The target is bacterial 7,8-dihydroneopterin aldolase.

Target sequence: MDVIRLKNMTFYGFHGVSAAEKETGRRYEVDCDLHLDLTLPAKTDKLSDTVNYAQVYGIVEDVLNGKRYSLLEAIAADIAGRVLQLDHIKEVIVRVRKMIPPIPGNLDHIEVEIQRVRE

Starting minibinder sequence: GRIERIHEIAALFDGGTRRLKTLFQQLGQAGEDGDKAKQRAVQRDIAEVQAAIKQLLREVLALL

Co-folded model of the target and the binder:
């Protein structure tokens, strides 16, 4: 199965449970790996035969800039569920990174990766 | 203050990412229309918004 990757979509948000995150926010990065069969669009060169990655970006923006979430898992799951409603996509892998998390110690980011398959 | 500036930057990020959503939609439409002048204009606008977001990221990191 072939893949289209949208890498490092960046947002600033006030998600999370800590007072520091709610007060100052954090930077978020999102990847989407879209698994589908690209045989047909490779032959036809037609947008209707593949996924429109602008629609995927729009979904991610709506989730990251919409309501506030407590958990990265919830953000990733919401994105995955919405992306799977688009035509042609068989499976999606969503990675959500929270940069400079408010954790005692030296940690650059937390990343949640989820995989969802169209039923 | 620092906190107020952070919230102002967050609002500018929100506006920037929303603007990119619109610009990506416009780029797709210009491609379907074969409008190369519009494609170039939209690509220039995308680059400007991306550069502004990048600068905002640098500023907010210094405030955290």
């Amino acid at each position: 199965m072939d893949v289209i990757r949208l890498k490092n979509m960046t947002f600033y948000g006030f998600h999370g449970v800590s007072a520091a995150e709610k007060e100052t926010g954090r930077r978020y990065e999102v990847d989407c790996d879209l698994h589908l069969d690209l045989t047909l669009p490779a032959k036809t060169d037609k947008l209707s035969d593949t996924v429109n990655y602008a629609q995927v970006y729009g979904i991610v923006e709506d989730v990251l800039n919409g309501k506030r979430y407590s958990l990265l898992e919830a953000i990733a799951a919401d994105i995955a569920g919405r992306v799977l409603q688009l035509d042609h996509i068989k499976e999606v892998i969503v990675r959500v990174r929270k940069m400079i998390p408010p954790i005692p110690g030296n940690l650059d980011h937390i990343e949640v990766e989820i995989q969802r398959v169209r039923e | 203050g620092r906190i107020e500036r952070i919230h102002e930057i967050a609002a500018l990020f929100d506006g920037g990412t929303r603007r990119l959503k619109t610009l990506f939609q416009q780029l797709g439409q210009a491609g379907e229309d074969g409008d190369k002048a519009k494609q170039r204009a939209v690509q220039r606008d995308i680059a400007e918004v991306q550069a502004a977001i990048k600068q905002l990221l640098r500023e907010v990191l210094a405030l955290l």

All structures and binding outcomes here were computed, not measured in a lab.

The first design changed binder isoleucine 6 to asparagine and threonine 17 to phenylalanine, and it was predicted to bind worse than the start. Both positions lay in helix 1. Neither sequence could be placed reliably on the target, so contacts offered no explanation. The start remained the parent, meaning the best design so far and the basis for the next.

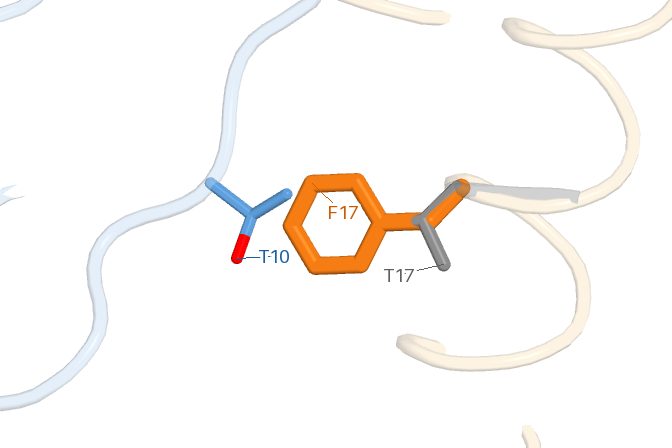
Threonine 17 to phenylalanine near target Thr10, with the old binder laid onto the new pose, the old side chain gray, the new one orange and the target residue blue. Here and below, any dashes link polar atoms that lie close in one sampled model; some don't hold up in repeat predictions, and the text doesn't count them.

Changing histidine 7 to tryptophan and phenylalanine 24 to isoleucine, also in helix 1, was classed as affinity-reducing in the prediction. The binding geometry was again uncertain, and neither replacement could be blamed individually. Both were dropped.

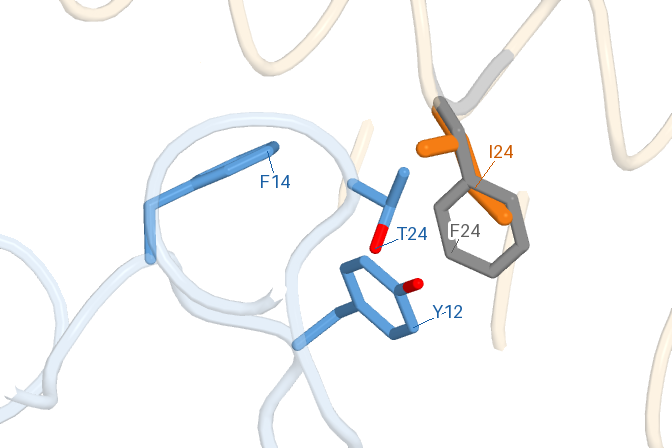
Phenylalanine 24 to isoleucine near target Tyr12, Phe14 and Thr24, with the old binder laid onto the new pose.

The short version for aspartate 14 to glutamine: far better predicted binding. Unlike the parent, this design settled into a defined pose, with binder Gln14 in helix 1 hydrogen bonding to the backbone of target Tyr12 and resting against target Asn65. Glutamine is longer than aspartate, uncharged and able to donate hydrogen bonds, which probably suited a spot beside the target backbone and near acidic target Glu61. This became the parent.

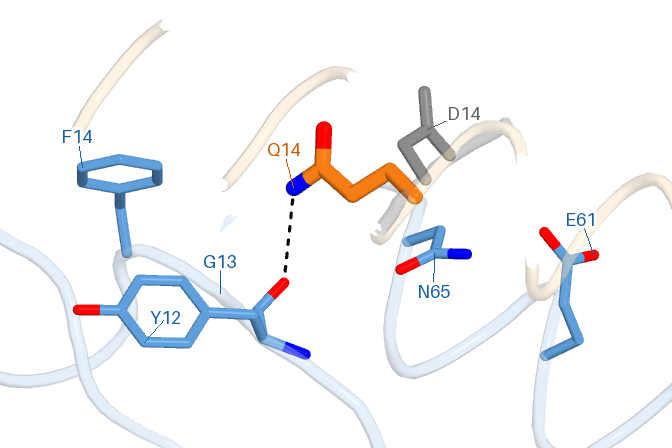
Aspartate 14 to glutamine among target Tyr12, Gly13, Phe14, Glu61 and Asn65.

With isoleucine 3 to leucine, the next design fell far below the parent in predicted binding. Binder Ile3, early in helix 1, had leaned against target Glu23, whereas the leucine version had no dependable pose. The two side chains differ only in branching, so shape may have mattered, though that contact hardly explained so large a loss.

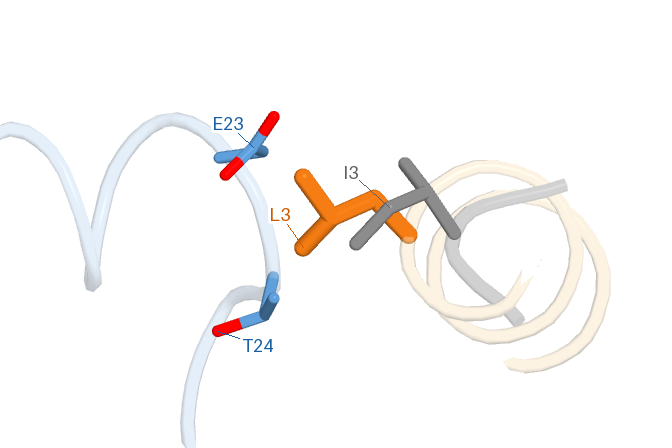
Isoleucine 3 to leucine beside target Glu23 and Thr24, with the variant laid onto the parent's pose.

Let's talk about arginine 18 to lysine. It hurt predicted binding badly. Binder Arg18 in helix 1 had lain against target Glu61 and formed a salt bridge with it, while the lysine design could not be placed with confidence. Positive charge alone was apparently insufficient, perhaps because arginine reaches farther and offers a carboxylate a broader hydrogen-bonding group.

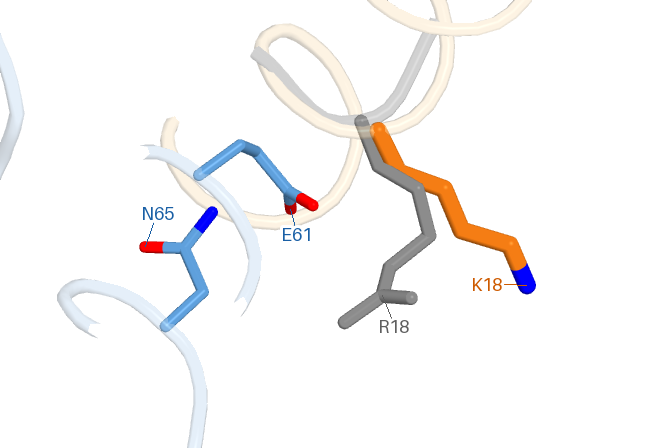
Arginine 18 to lysine near target Glu61 and Asn65, with the variant laid onto the parent's pose.

For the design with glutamine 14 to threonine and leucine 20 to isoleucine, modelled binding was far worse. In the parent, binder Gln14 had reached the target's Tyr12 backbone and Asn65, and binder Leu20 had met target Tyr57. No trustworthy pose remained. Both new residues branch close to the backbone, which helices tend to dislike, but their effects could not be separated.

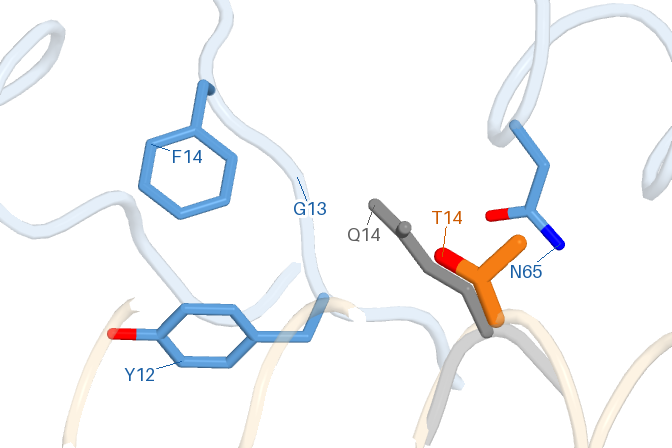
Glutamine 14 to threonine near target Tyr12, Gly13, Phe14 and Asn65, with the variant laid onto the parent's pose.

Leucine 61 to glutamate, in binder helix 2, came out as affinity-enhancing in the prediction. The leucine had only grazed target Ile100. The new binder Glu61 sat against that residue and formed a salt bridge with target Arg27, so the gain plausibly came from trading an underused hydrophobic group for a complementary charge. It was carried forward alongside binder Gln14.

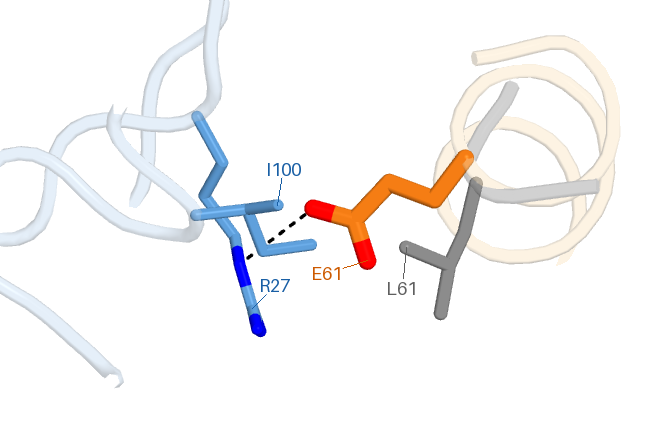
Leucine 61 to glutamate beside target Arg27 and Ile100.

In short, phenylalanine 24 to valine meant far worse computed binding. The binder's ring had covered Ala54 and Tyr57 on a target helix, while valine made no lasting contact. Elsewhere, binder Gln14 lost its hold on the target's Tyr12 backbone and Asn65, and binder Thr17 left target Phe11. This suggested that a larger side chain at position 24 helped seat much of helix 1.

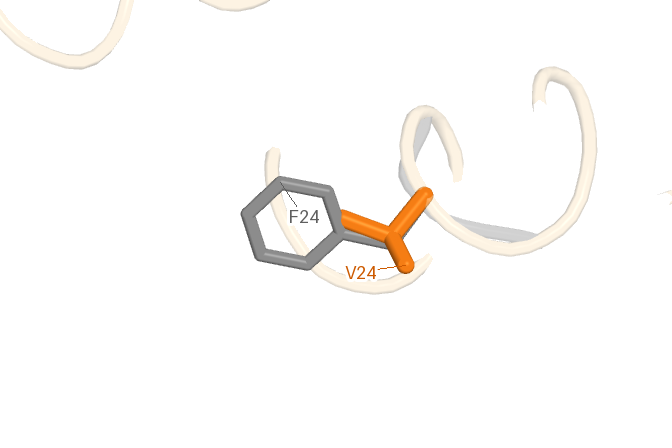
Phenylalanine 24 to valine, with the old binder laid onto the new pose and no target residue close enough to draw.

Changing alanine 10 to tryptophan gave a design predicted to underperform the parent by a wide margin. Binder Ala10 in helix 1 had nestled against target Tyr12 and Phe14, and the tryptophan design found no reliable placement. A space that fitted a methyl group probably had no room for an indole.

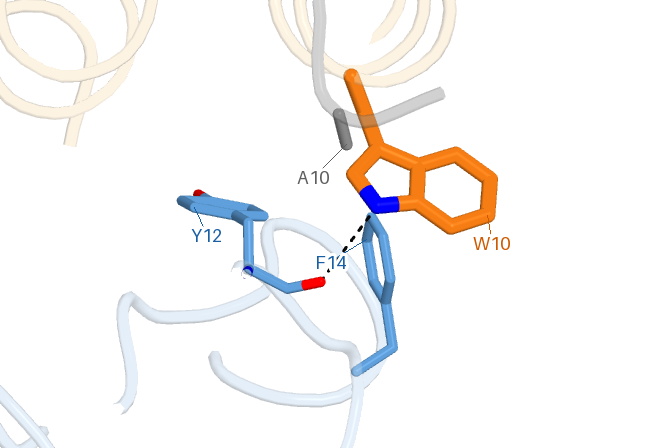
Alanine 10 to tryptophan beside target Tyr12 and Phe14.

Take arginine 18 to glycine together with leucine 20 to isoleucine. The pair hurt predicted binding. Binder Gly18 only brushed target Glu61 and Asn65, giving up the salt bridge, and binder Glu32 lost touch with target Leu47. Binder Ile20 still met target Tyr57 as leucine had. That made the missing arginine the likelier cause, although this design did not isolate it.

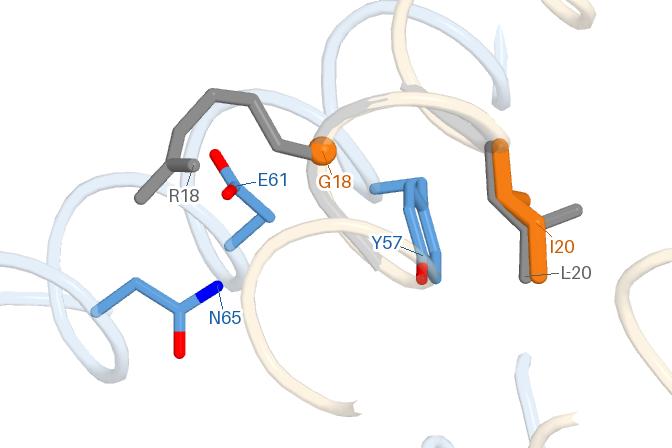
Arginine 18 to glycine and leucine 20 to isoleucine with target Tyr57, Glu61 and Asn65.

For threonine 17 to valine plus lysine 21 to tyrosine, the interface was computed to bind far worse. Binder Thr17 had touched target Phe11 and hydrogen bonded to target Asn65, whereas valine, lacking a hydroxyl, merely skimmed target Tyr57 and Glu61. Binder Lys21 had stretched across target Tyr57, Gly58 and Glu61, forming salt bridges with target Glu61 and Asp62, but tyrosine held nothing steadily. Binder Arg18 and Leu20 lost their contacts too, suggesting that the middle of helix 1 depended on its polar pairings.

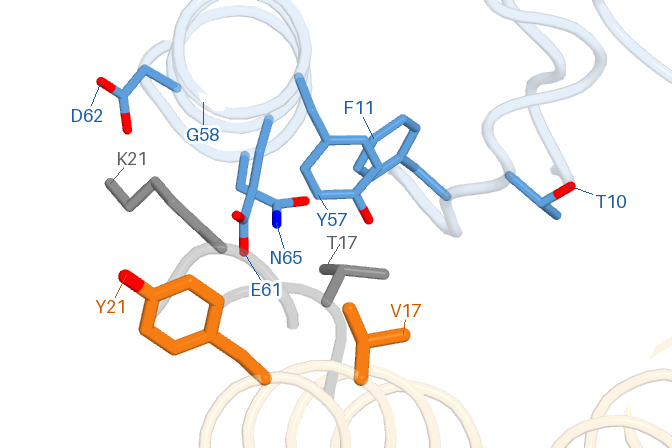
Threonine 17 to valine and lysine 21 to tyrosine near target Phe11, Tyr57, Glu61, Asp62 and Asn65.

Glycine 1 to serine was classed as roughly neutral for predicted affinity. Neither residue engaged the target consistently from the binder's N-terminal loop. The contact between binder Glu32 and target Leu47 disappeared at no evident cost, and the parent was kept.

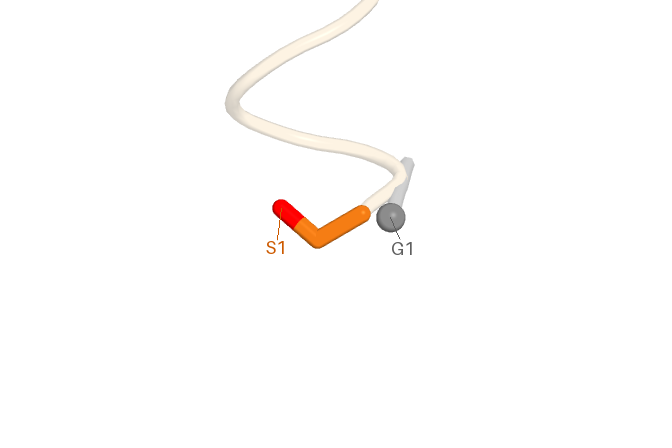
Glycine 1 to serine, with no target residue close enough to draw.

The short version for phenylalanine 24 to leucine: little change in predicted binding. Leucine gave up the contact with target Ala54 but kept the one with target Tyr57. An aromatic ring thus seemed unnecessary, with leucine supplying a reach and shape that valine had lacked. The parent retained phenylalanine.

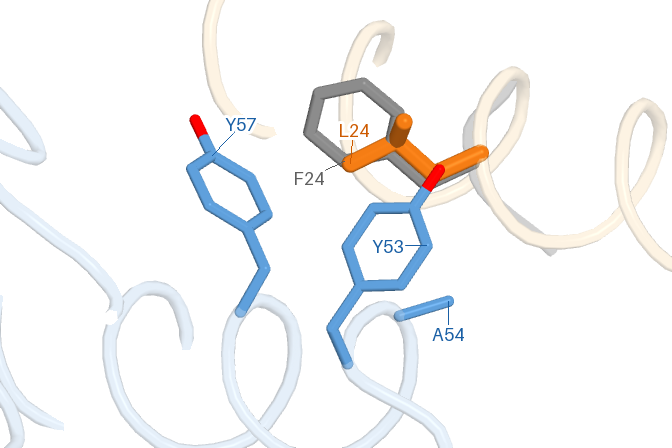
Phenylalanine 24 to leucine beside target Tyr53, Ala54 and Tyr57.

The combination of lysine 21 to arginine and phenylalanine 24 to methionine trailed the parent in predicted binding. Binder Arg21 preserved the salt bridges to target Glu61 and Asp62, and binder Met24 still covered target Ala54 and Tyr57. However, binder positions 18 and 21 both stopped packing against target Glu61. The bulkier arginine may have disturbed that cluster, though methionine could also have contributed.

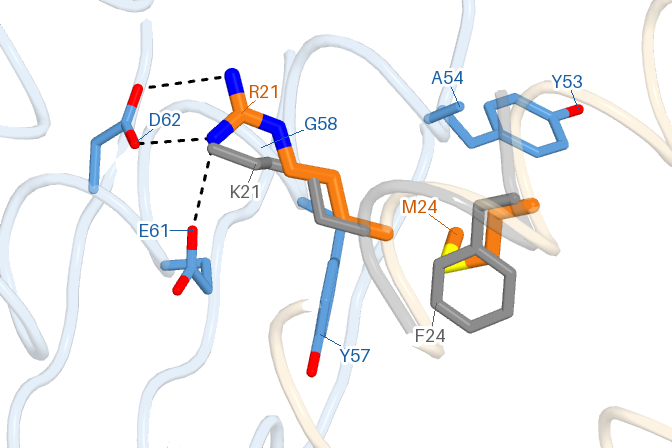
Lysine 21 to arginine and phenylalanine 24 to methionine near target Ala54, Tyr57, Gly58, Glu61 and Asp62.

Now consider glutamine 14 to histidine with phenylalanine 24 to isoleucine. Together they sharply weakened modelled binding. Binder His14 still touched target Asn65 but missed the hydrogen bond to the target Tyr12 backbone, while binder Ile24 kept target Ala54 and Tyr57. Packing was also lost between binder Arg18 and target Glu61, and between binder Glu32 and target Leu47. Perhaps the rigid ring could not position a donor as glutamine had, but isoleucine's share was unresolved.

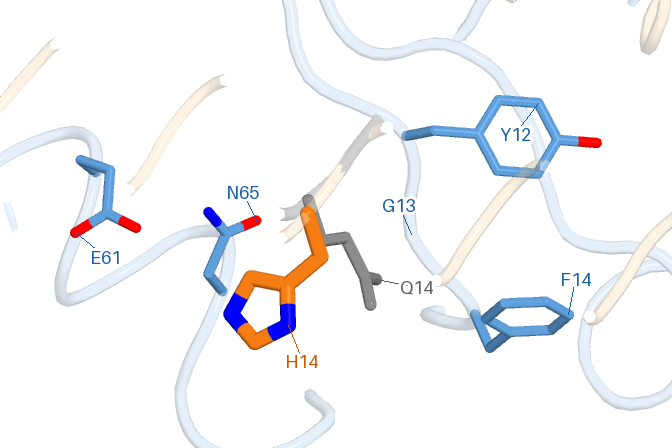
Glutamine 14 to histidine among target Tyr12, Gly13, Phe14, Glu61 and Asn65.

For the design changing binder arginine 18 to lysine and glutamate 61 to tyrosine, predicted binding was far worse. Binder Lys18 scarcely reached target Glu61. Binder Tyr61 lay against target Arg27 and Ile100 and hydrogen bonded to the arginine, but carried no charge. Each site therefore lost a salt bridge. Since the lysine replacement had been very damaging alone, tyrosine's own effect was unclear.

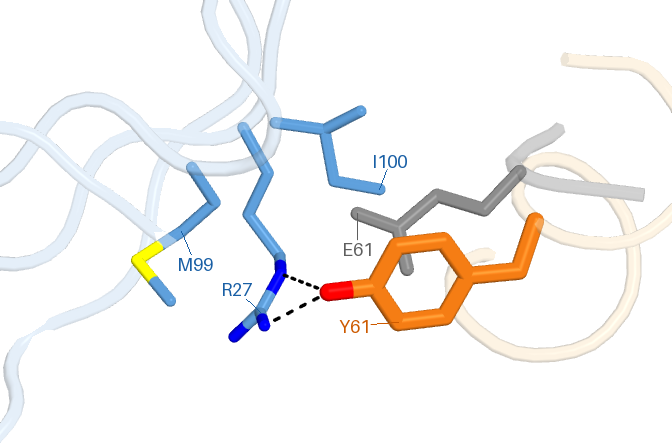
Glutamate 61 to tyrosine beside target Arg27, Met99 and Ile100.

Isoleucine 3 to threonine with phenylalanine 24 to valine was computed to be strongly affinity-reducing. Binder Thr3 stayed against target Glu23 and added a hydrogen bond to it, and binder Glu61 gained packing with target Arg27. Yet binder Val24 again disengaged, and the same contacts of binder Gln14 and Thr17 vanished as with valine alone. Valine was probably enough to account for the loss.

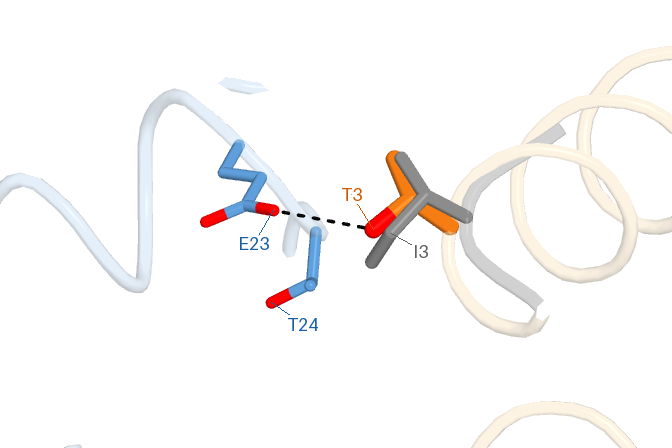
Isoleucine 3 to threonine beside target Glu23 and Thr24.

In brief, phenylalanine 13 to isoleucine with glycine 28 to valine was predicted to improve binding. Binder Phe13 had touched target Thr10, Phe11 and Tyr12, while isoleucine kept only Tyr12. Farther along helix 1, binder Val28 reached target Asn52 where glycine had made no stable contact, and binder Thr17 gained a backbone hydrogen bond to target Tyr57. A smaller residue at 13 may have let the helix settle, or valine may have usefully extended the interface. Both replacements were carried forward, with neither isolated as the cause.

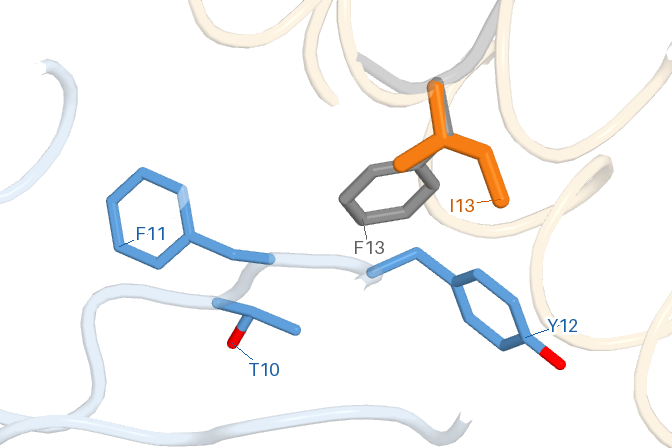
Phenylalanine 13 to isoleucine beside target Thr10, Phe11 and Tyr12.

With lysine 54 to arginine, the design roughly matched the new parent in predicted binding. Neither side chain at this helix 2 position made sustained contact with the target, and the charge was conserved, which fitted the lack of effect. Lysine stayed.

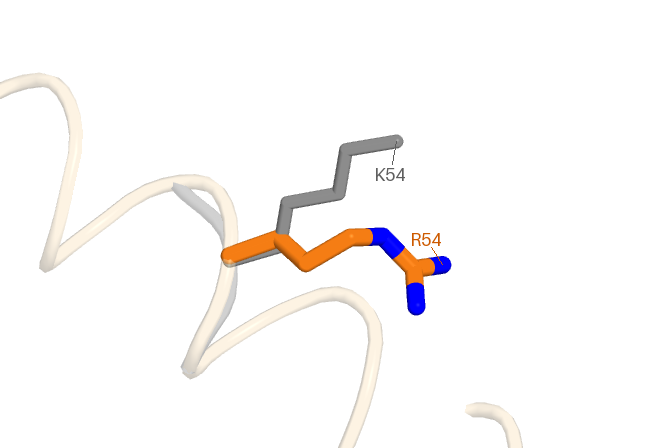
Lysine 54 to arginine, with no target residue close enough to draw.

The best design overall combined phenylalanine 13 to isoleucine, aspartate 14 to glutamine, glycine 28 to valine and leucine 61 to glutamate. It had a confidently modelled interface and was predicted to bind far better than the start.

Final sequence: GRIERIHEIAALIQGGTRRLKTLFQQLVQAGEDGDKAKQRAVQRDIAEVQAAIKQLLREVEALL

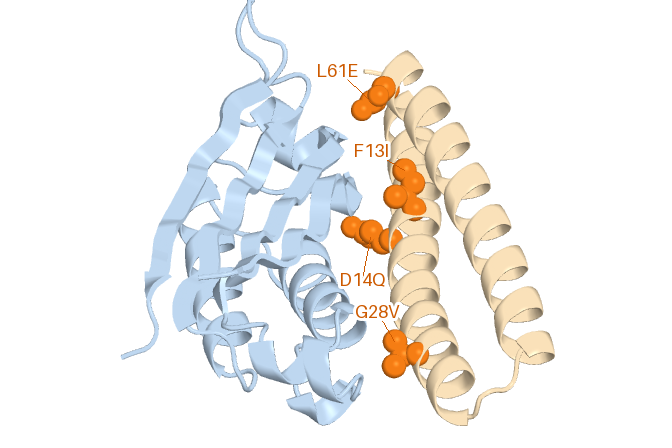
The whole final complex, with the target pale blue, the binder pale orange and the side chains that differ from the start as orange spheres.

The predictions favored an interface carried mainly by binder helix 1, with precise polar contacts at its middle. These were glutamine at 14 for the target Tyr12 backbone, threonine at 17 for target Asn65, arginine at 18 for target Glu61, and lysine at 21 for target Glu61 and Asp62, though 17 and 21 were only changed in paired replacements. On helix 2, they favored glutamate at 61 opposite target Arg27.

Around those contacts, the preferred binder had isoleucine at 3, a small alanine at 10 against target Tyr12 and Phe14, and phenylalanine or leucine at 24 joining leucine at 20 on target Tyr57. Isoleucine at 13 and valine at 28 were favored as a pair, while mild changes at 1 and 54 made little difference. The predictions argued against great bulk at 10, aspartate at 14 and valine at 24, and even against the seemingly conservative leucine at 3 and lysine at 18.